# A nanobody against an arylesterase from Gemmatimonadota

The target arylesterase: MRQMLKGMSLLVAVSACGQAAQTDSRAAGETRASTDAAAPAPGSDRTILFIGTSLTAGLGLEPEQSYPALIQERINSAELSYRVVNAGVSGETSAGALGRLAWLLRQPMDIVVIETGANDGLRALSVNTMRANIDSIITRVKKAHPAARIVLVGMEAPTNLGVRYTGRFREVYPDLAEEHDVTLVPFLLDGVAAQPALNQGDGVHPNEAGARILADNVWKVLRPLLR

The starting nanobody, numbered sequentially along its chain: QVQLQESGGGLVQAGGSLRLSCTYSGQISSIFIMGWFRQAPGKERETVATIDSYDGSTQYADAVKGRFTISRDNAKDTVYLEMNSLKPEDTAVYYCASSGFDPDLGLTINWGQGTQVTVSS

Predicted complex (target, then binder):
């Protein structure tokens, strides 16, 4: 049986953000792939799928400046065979992430990084509903891809929603990580939140320097999972 | 700081309609979400409807879907809540709010003073 490089996986991720069905002029690096009596295609990279919000999408940055793209650079520098797929959607709530999950599950994923809930907090939506949505995302990923490793990325709610709301919001992430035995990034914006020098003019979306710190926060948790 | 002023509350019969308005002004670093919240006596404040400042996408509490519509008029710096098919359980103080960045407080929600809506049976 020939093994084919899953280059088709890249097509899904690049096109997911409302692009027309086809665009050849934005070629990412080609992928390759497989095993056979004929010369094999180059081996398949394993896939790291980033499901997230504007923070993952890299709103206001060039695509290569997003923290998932910076993680790809570190993977390349470490000579590892993983391909990062950025599936960030600006403005997306946990319900939105869950709603598109069936489509995302149709591609390979060896590691899934789940970054959602920030927009639920901005809308002061029910913490219990957000928790249920993230729980469902994790459960459905495990069912569809039982060998995949999952990384859950922690977030915080607006500070003046009161101690009960903000405390419950914060605890969703470590609680679900423990419940599902998945890896936790405690807080994506650690060292970046509320730092004007590290954020764009809106004060909340990281600039290029801030994105490097987001990449550091994720990389230190992600790197031990890579082979 | 952002100032939020609600208007349009009042007394209405069950099955009736009201339109709430919220005008915002003042200084803010950024606003991401505008919304309407409500608080009935003895209950916690709950989200009713929200609208994204960038792309206009909306979300609604289940209890109001199909009956309430949030919209905005950027030229007037105003957000509306159209409330139709009102029920006695919709009785509450309705608050306009904005989620945004404050240079001193970080990511916060700013609240209006509230407007009473009373739905009689």
């Amino acid at each position: 049986m020939r093994q084919m490089l899953k280059g088709m996986s890249l097509l899904v991720a690049v096109s997911a953000c409302g692009q027309a069905a086809q665009t050849d002029s934005r070629a990412a690096g080609e992928t390759r792939a497989s095993t056979d009596a004929a010369a094999p295609a180059p081996g398949s990279d394993r896939t790291i799928l980033f499901i997230g919000t504007s923070l993952t999408a890299g709103l206001g940055l060039e695509p290569e400046q997003s923290y998932p793209a910076l993680i790809q650079e570190r993977i390349n520098s470490a000579e590892l065979s993983y391909r990062v797929v950025n599936a960030g959607v600006s403005g997306e709530t946990s319900a939105g992430a869950l709603g598109r999950l069936a489509w995302l599950l149709r591609q390979p994923m060896d590691i899934v990084v789940i970054e959602t809930g920030a927009n639920d907090g901005l809308r002061a939506l029910s913490v219990n509903t957000m928790r249920a949505n993230i729980d469902s995302i994790i459960t459905r990923v495990k069912k569809a891809h039982p060998a995949a490793r999952i990384v859950l990325v922690g977030m915080e709610a607006p500070t003046n929603l009161g101690v009960r709301y903000t405390g419950r919001f914060r605890e969703v992430y470590p609680d679900l990580a423990e419940e599902h035995d998945v890896t936790l990034v405690p807080f994506l914006l650690d060292g970046v939140a509320a730092q004007p020098a590290l954020n764009q003019g809106d004060g909340v979306h990281p600039n290029e320097a801030g994105a490097r710190i987001l990449a550091d926060n994720v990389w230190k948790v992600l790197r031990p999972l890579l082979r | 700081q952002v100032q939020l002023q609600e208007s349009g509350g009042g007394l209405v019969q069950a099955g009736g309609s009201l339109r709430l308005s919220c005008t915002y002004s003042g200084q803010i670093s950024s606003i991401f979400i505008m919304g309407w919240f409500r608080q009935a006596p003895g209950k916690e404040r709950e989200t009713v409807a929200t609208i994204d400042s960038y792309d206009g996408s909306t979300q609604y509490a289940d209890a109001v879907k199909g009956r309430f519509t949030i919209s905005r008029d950027n030229a007037k710096d105003t957000v509306y809540l159209e409330m139709n098919s009102l029920k006695p359980e919709d009785t509450a103080v309705y608050y306009c709010a904005s989620s945004g960045f404050d240079p001193d407080l970080g990511l916060t929600i700013n609240w209006g003073q509230g407007t009473q809506v009373t739905v009689s049976s």

Every structure and change in binding described here was computed, not measured.

## Around the target's Arg123

We began with glutamine in place of the binder's Ile33, a CDR1 residue that rested against the target's Arg123. This mutant was predicted to lose affinity relative to the starting design, which remained the running best. No reliable pose emerged, but a polar amide probably suited arginine's hydrocarbon stem less well.

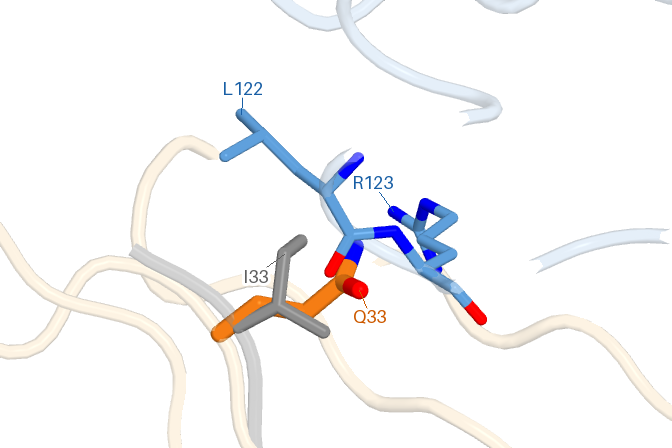
Glutamine in place of Ile33, overlaid on the earlier pose near Leu122 and Arg123, with the old side chain gray, the new one orange and target residues blue. Throughout, dashed lines are the polar contacts of just the one model drawn; the description keeps to bonds found in a majority of the models.

Next came aspartate in place of Thr50 in CDR2, which both touched and hydrogen-bonded to the target's Arg123. Predicted affinity was sharply reduced, and the pose became uncertain. A salt bridge might have seemed attractive, but perhaps aspartate could not reproduce threonine's close fit.

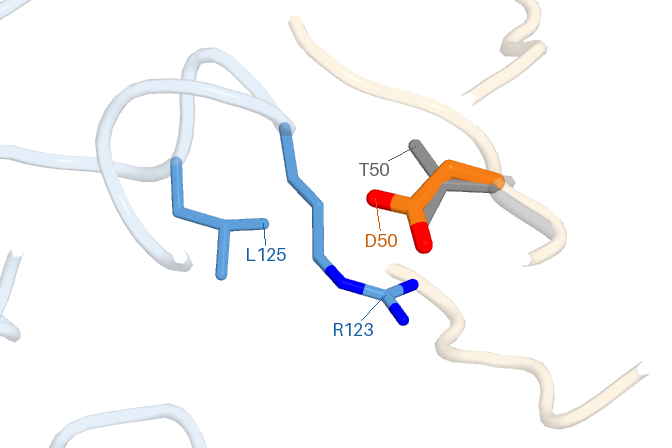
Aspartate in place of Thr50, overlaid on the earlier pose near the target's Arg123 and Leu125.

## The target's Thr159 loop and the binder's CDR2

We then put tyrosine in place of Leu105 in CDR3, whose backbone hydrogen-bonded to the target's Thr159. The substitution was computed to be about neutral, and we kept leucine. The bond survived, presumably because it did not depend on the side chain.

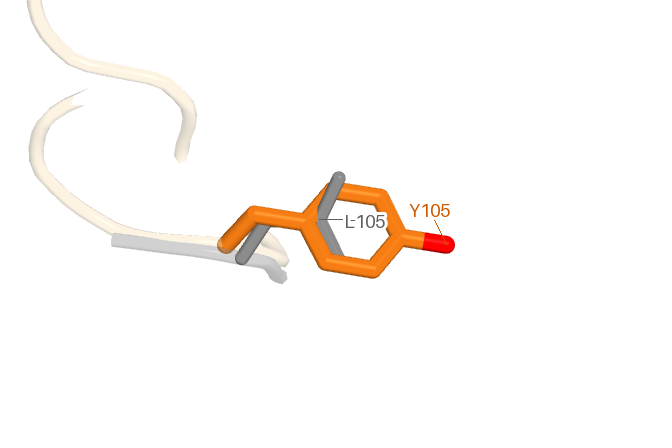
Tyrosine in place of Leu105, with no target residue close enough to draw.

Valine went in place of Ile51, a CDR2 residue without lasting target contact. This mutant was expected to roughly match the running best and was not adopted. The pose shifted, but valine made no lasting contact either, which may explain the indifference.

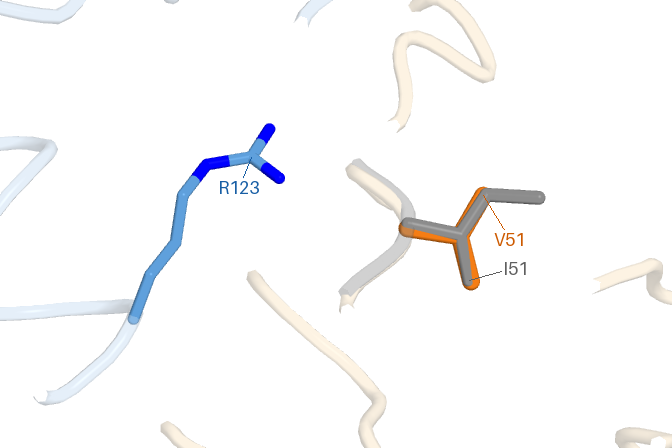
Valine in place of Ile51 near the target's Arg123, with the old binder overlaid on the new pose.

Then came phenylalanine in place of Leu107. This CDR3 leucine nestled against the target's Leu122, Pro158 and Val204, and shared a backbone hydrogen bond with Thr159. The substitution was expected to lower affinity. The mutant had no dependable pose; the ring may have been too bulky for this hydrophobic patch.

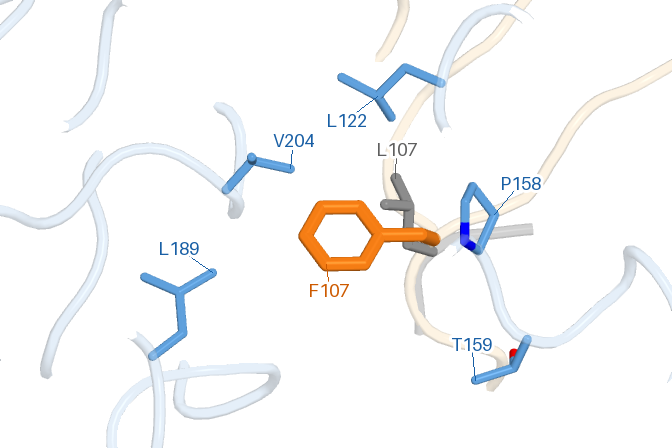
Phenylalanine in place of Leu107 among the target's Leu122, Pro158, Thr159, Leu189 and Val204.

## Around the target's Asp202 and Val204

In CDR1 we tried arginine in place of Phe32, which lay against the target's Asp202 and Val204. The mutant showed a predicted loss in affinity relative to the running best. Its pose was unresolved, but any attraction to Asp202 apparently failed to compensate for putting a long, charged group beside Val204.

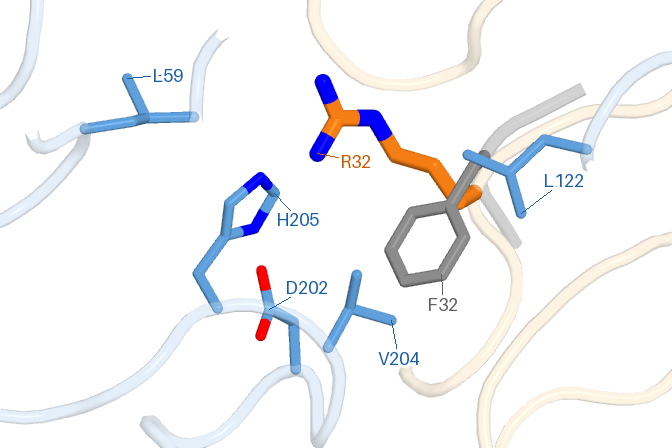
Arginine in place of Phe32 near the target's Leu122, Asp202, Val204 and His205.

At the same site we tried isoleucine in place of Phe32, again facing Asp202 and Val204. Predicted affinity improved greatly, and this became the running best. Isoleucine kept both contacts. Elsewhere, the binder's Tyr54 gained a hydrogen bond to Asp202 and contact with His205, while its Phe101 exchanged the target's Val204 for Ala194. A smaller hydrophobic side chain may have let the neighboring loops settle closer.

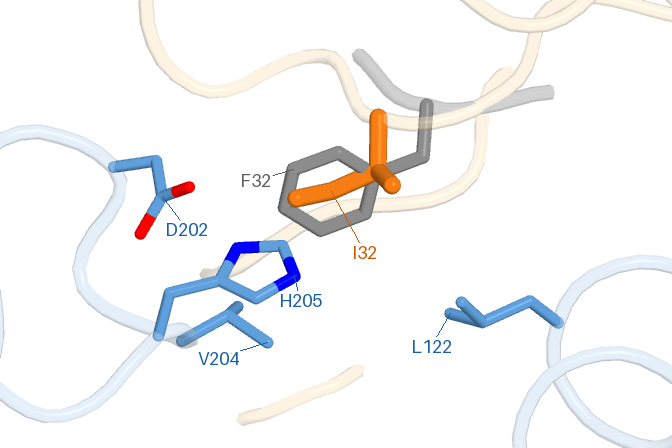
Isoleucine in place of Phe32 beside the target's Leu122, Asp202, Val204 and His205.

With Ile32 carried forward, we put arginine in place of Tyr54 in CDR2. The tyrosine touched the target's Leu59 and His205 and hydrogen-bonded to Asp202. The substitution was predicted to hinder binding severely. Arginine made only a hydrogen bond to His205, and the binder's Ile32 lost touch with Asp202. The ring's packing was probably hard to replace.

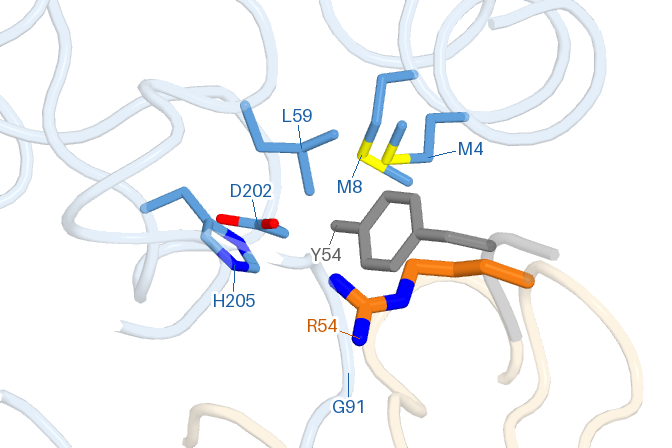
Arginine in place of Tyr54 near the target's Leu59, Gly91, Asp202 and His205.

Next was phenylalanine in place of Ser30, a CDR1 residue that only grazed the target's Asp202. This mutant was predicted to gain affinity and became the running best. The ring now lay against Asp202, probably covering surface that serine had been too small to reach.

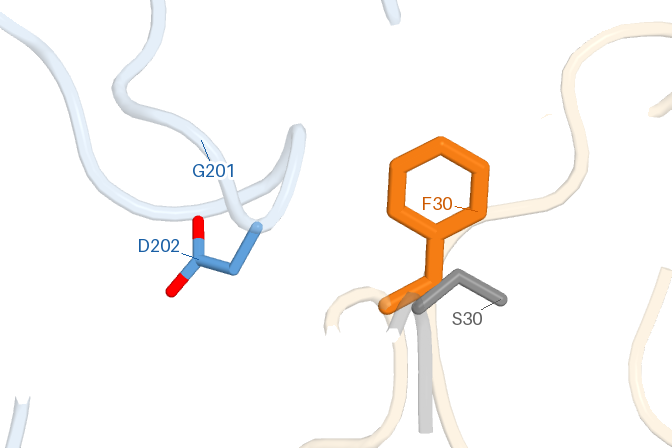
Phenylalanine in place of Ser30 beside the target's Gly201 and Asp202.

Keeping Phe30 and Ile32, we put phenylalanine in place of Ile31, which had no persistent target contact. The substitution was expected to lower affinity greatly. The ring made no such contact either. Elsewhere, the binder's Phe37 reached Arg123 and its Tyr54 hydrogen-bonded to His205, while its Phe101 lost Pro196 and its Trp111 lost Leu161. These changes did not clearly explain so large an effect; CDR1 may have changed shape.

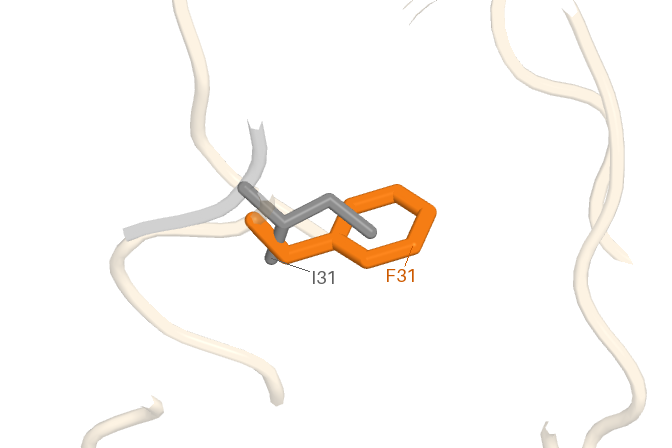
Phenylalanine in place of Ile31, with no target residue close enough to draw.

## The target's Leu122 and the loop around Gly203

We next tried asparagine in place of Ile32, which in the running best sat among the target's Leu122, Asp202, Val204 and His205. The mutant showed a large predicted loss in affinity and could not be placed reliably. An amide was probably a poor partner for the leucine and valine.

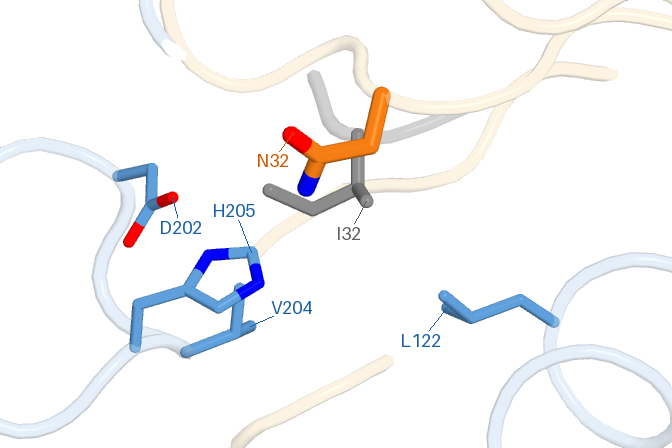
Asparagine in place of Ile32 among the target's Leu122, Asp202, Val204 and His205.

Glutamine in place of Ile33 came up again, now with the isoleucine touching both Leu122 and Arg123 of the target. Computed affinity fell steeply. Glutamine merely brushed those residues and Asn119, although the binder's Phe37 gained contact with Arg123. The likely cost was lost hydrophobic packing.

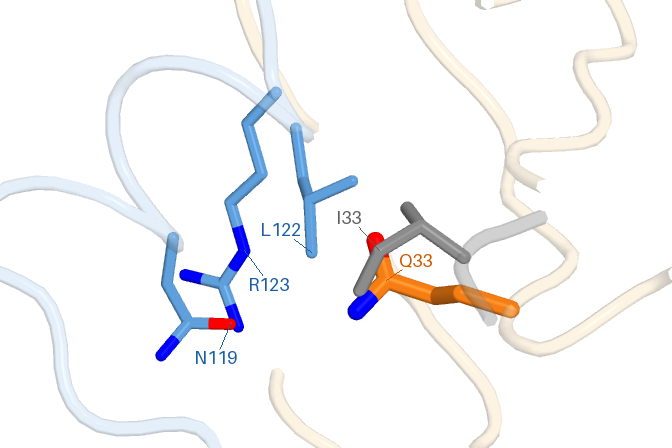
Glutamine in place of Ile33 near the target's Asn119, Leu122 and Arg123.

In CDR3 we put tryptophan in place of Phe101, which leaned on the target's Ala194, Pro196 and Gly203. This was predicted to hinder binding. Tryptophan kept Ala194 and Gly203 but lost Pro196, suggesting that the larger ring fitted this surface less well.

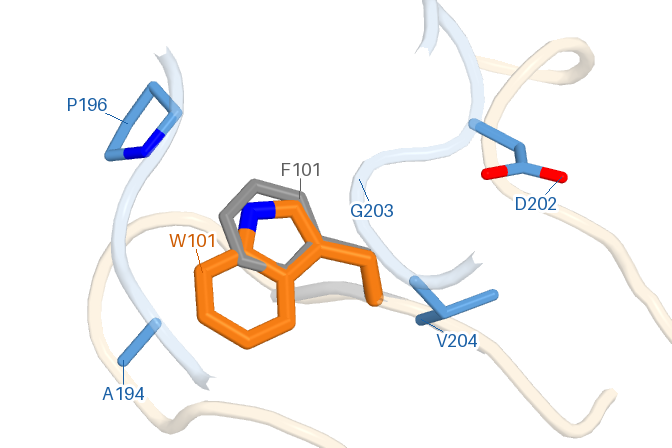
Tryptophan in place of Phe101 near the target's Ala194, Pro196, Asp202, Gly203 and Val204.

Then came threonine in place of Ile32, amid the target's Leu122, Asp202, Val204 and His205. This mutant was expected to lose much of its affinity. Threonine only skimmed Leu122 and Val204. Although branched like isoleucine, it was probably too short and polar to fill the site.

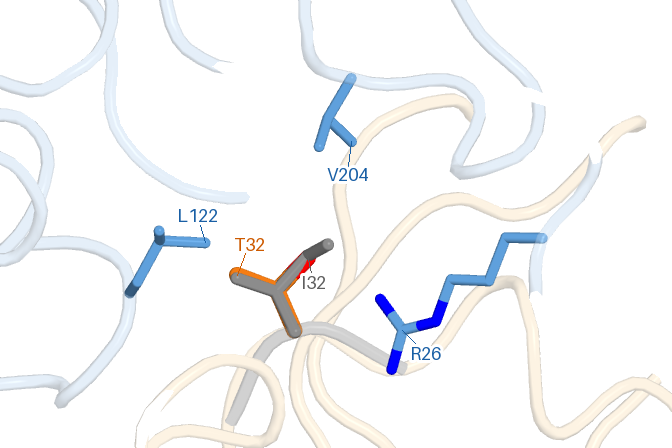
Threonine in place of Ile32 near the target's Arg26, Leu122 and Val204, with the old binder overlaid on the new pose.

We also tried leucine in place of Ile33, against the target's Leu122 and Arg123. The substitution was expected to raise affinity, and it joined Phe30 and Ile32 in the running best. Leucine kept both contacts. In addition, the binder's Phe37 met Arg123, its Gln59 hydrogen-bonded to the backbone of Gly91, and its Ile109 reached Leu122. Moving the branch point while staying hydrophobic may have seated the interface more snugly.

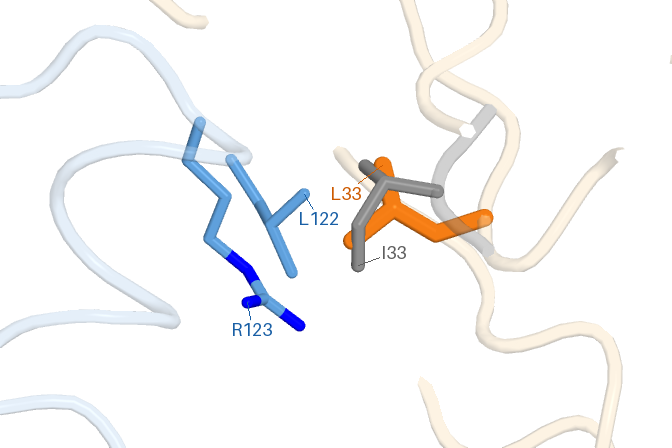
Leucine in place of Ile33 against the target's Leu122 and Arg123.

On this background we revisited asparagine in place of Ile32, which still touched the target's Leu122, Asp202, Val204 and His205. The mutant showed a large predicted loss relative to the running best. Again no trustworthy pose emerged, consistent with a need for a nonpolar side chain here.

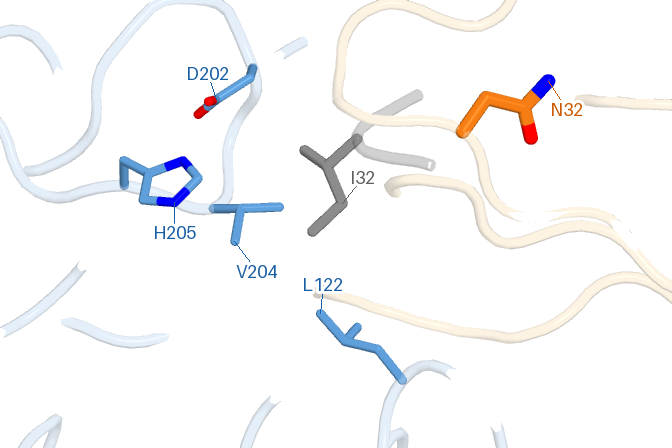
Asparagine in place of Ile32, shown with the target's Leu122, Asp202, Val204 and His205.

Back in CDR3, we put valine in place of Leu107, which touched the target's Leu122, Pro158 and Val204 and hydrogen-bonded through its backbone to Thr159. Predicted affinity was essentially unchanged, so leucine stayed. Valine retained everything except Leu122, which the binder's Ile32 also lost. The site seemed to tolerate a smaller side chain better than a larger one.

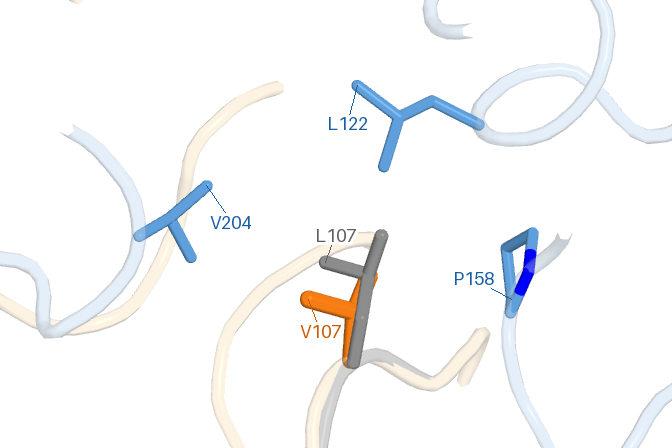
Valine in place of Leu107 beside the target's Leu122, Pro158 and Val204.

## The interface as a whole

The best design overall carried Phe30, Ile32 and Leu33, all in CDR1. It was predicted to bind far better than the starting nanobody, with a confidently modelled interface.

Its sequence: QVQLQESGGGLVQAGGSLRLSCTYSGQISFIILMGWFRQAPGKERETVATIDSYDGSTQYADAVKGRFTISRDNAKDTVYLEMNSLKPEDTAVYYCASSGFDPDLGLTINWGQGTQVTVSS

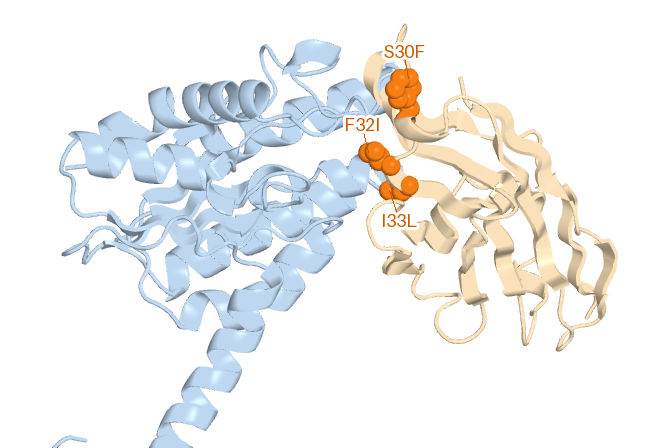
The final complex, with the target pale blue, the binder pale orange and side chains that differ from the start as orange spheres.

The predictions favored well-fitted aliphatic side chains around the target's Leu122, Arg123 and Val204: isoleucine at binder position 32, leucine at 33, and leucine or valine at 107. Around these they favored aromatic rings, with Phe30 against Asp202, Tyr54 against Leu59, and Phe101 against Ala194 and Gly203.

The binder's Thr50 was best kept for its hydrogen bond to Arg123. Its CDR3 also supplied hydrogen bonds involving the backbone, from Ser99 to the target's Leu122, from Leu105 and Leu107 to Thr159, and from Ile109 to Asn160. Positions 51 and 105 tolerated the substitutions tried.

The predictions argued against polar residues at 32 and 33, against extra bulk at 31, 101 and 107, and against introducing charge at 32, 50 or 54, even with an opposite charge nearby on the target.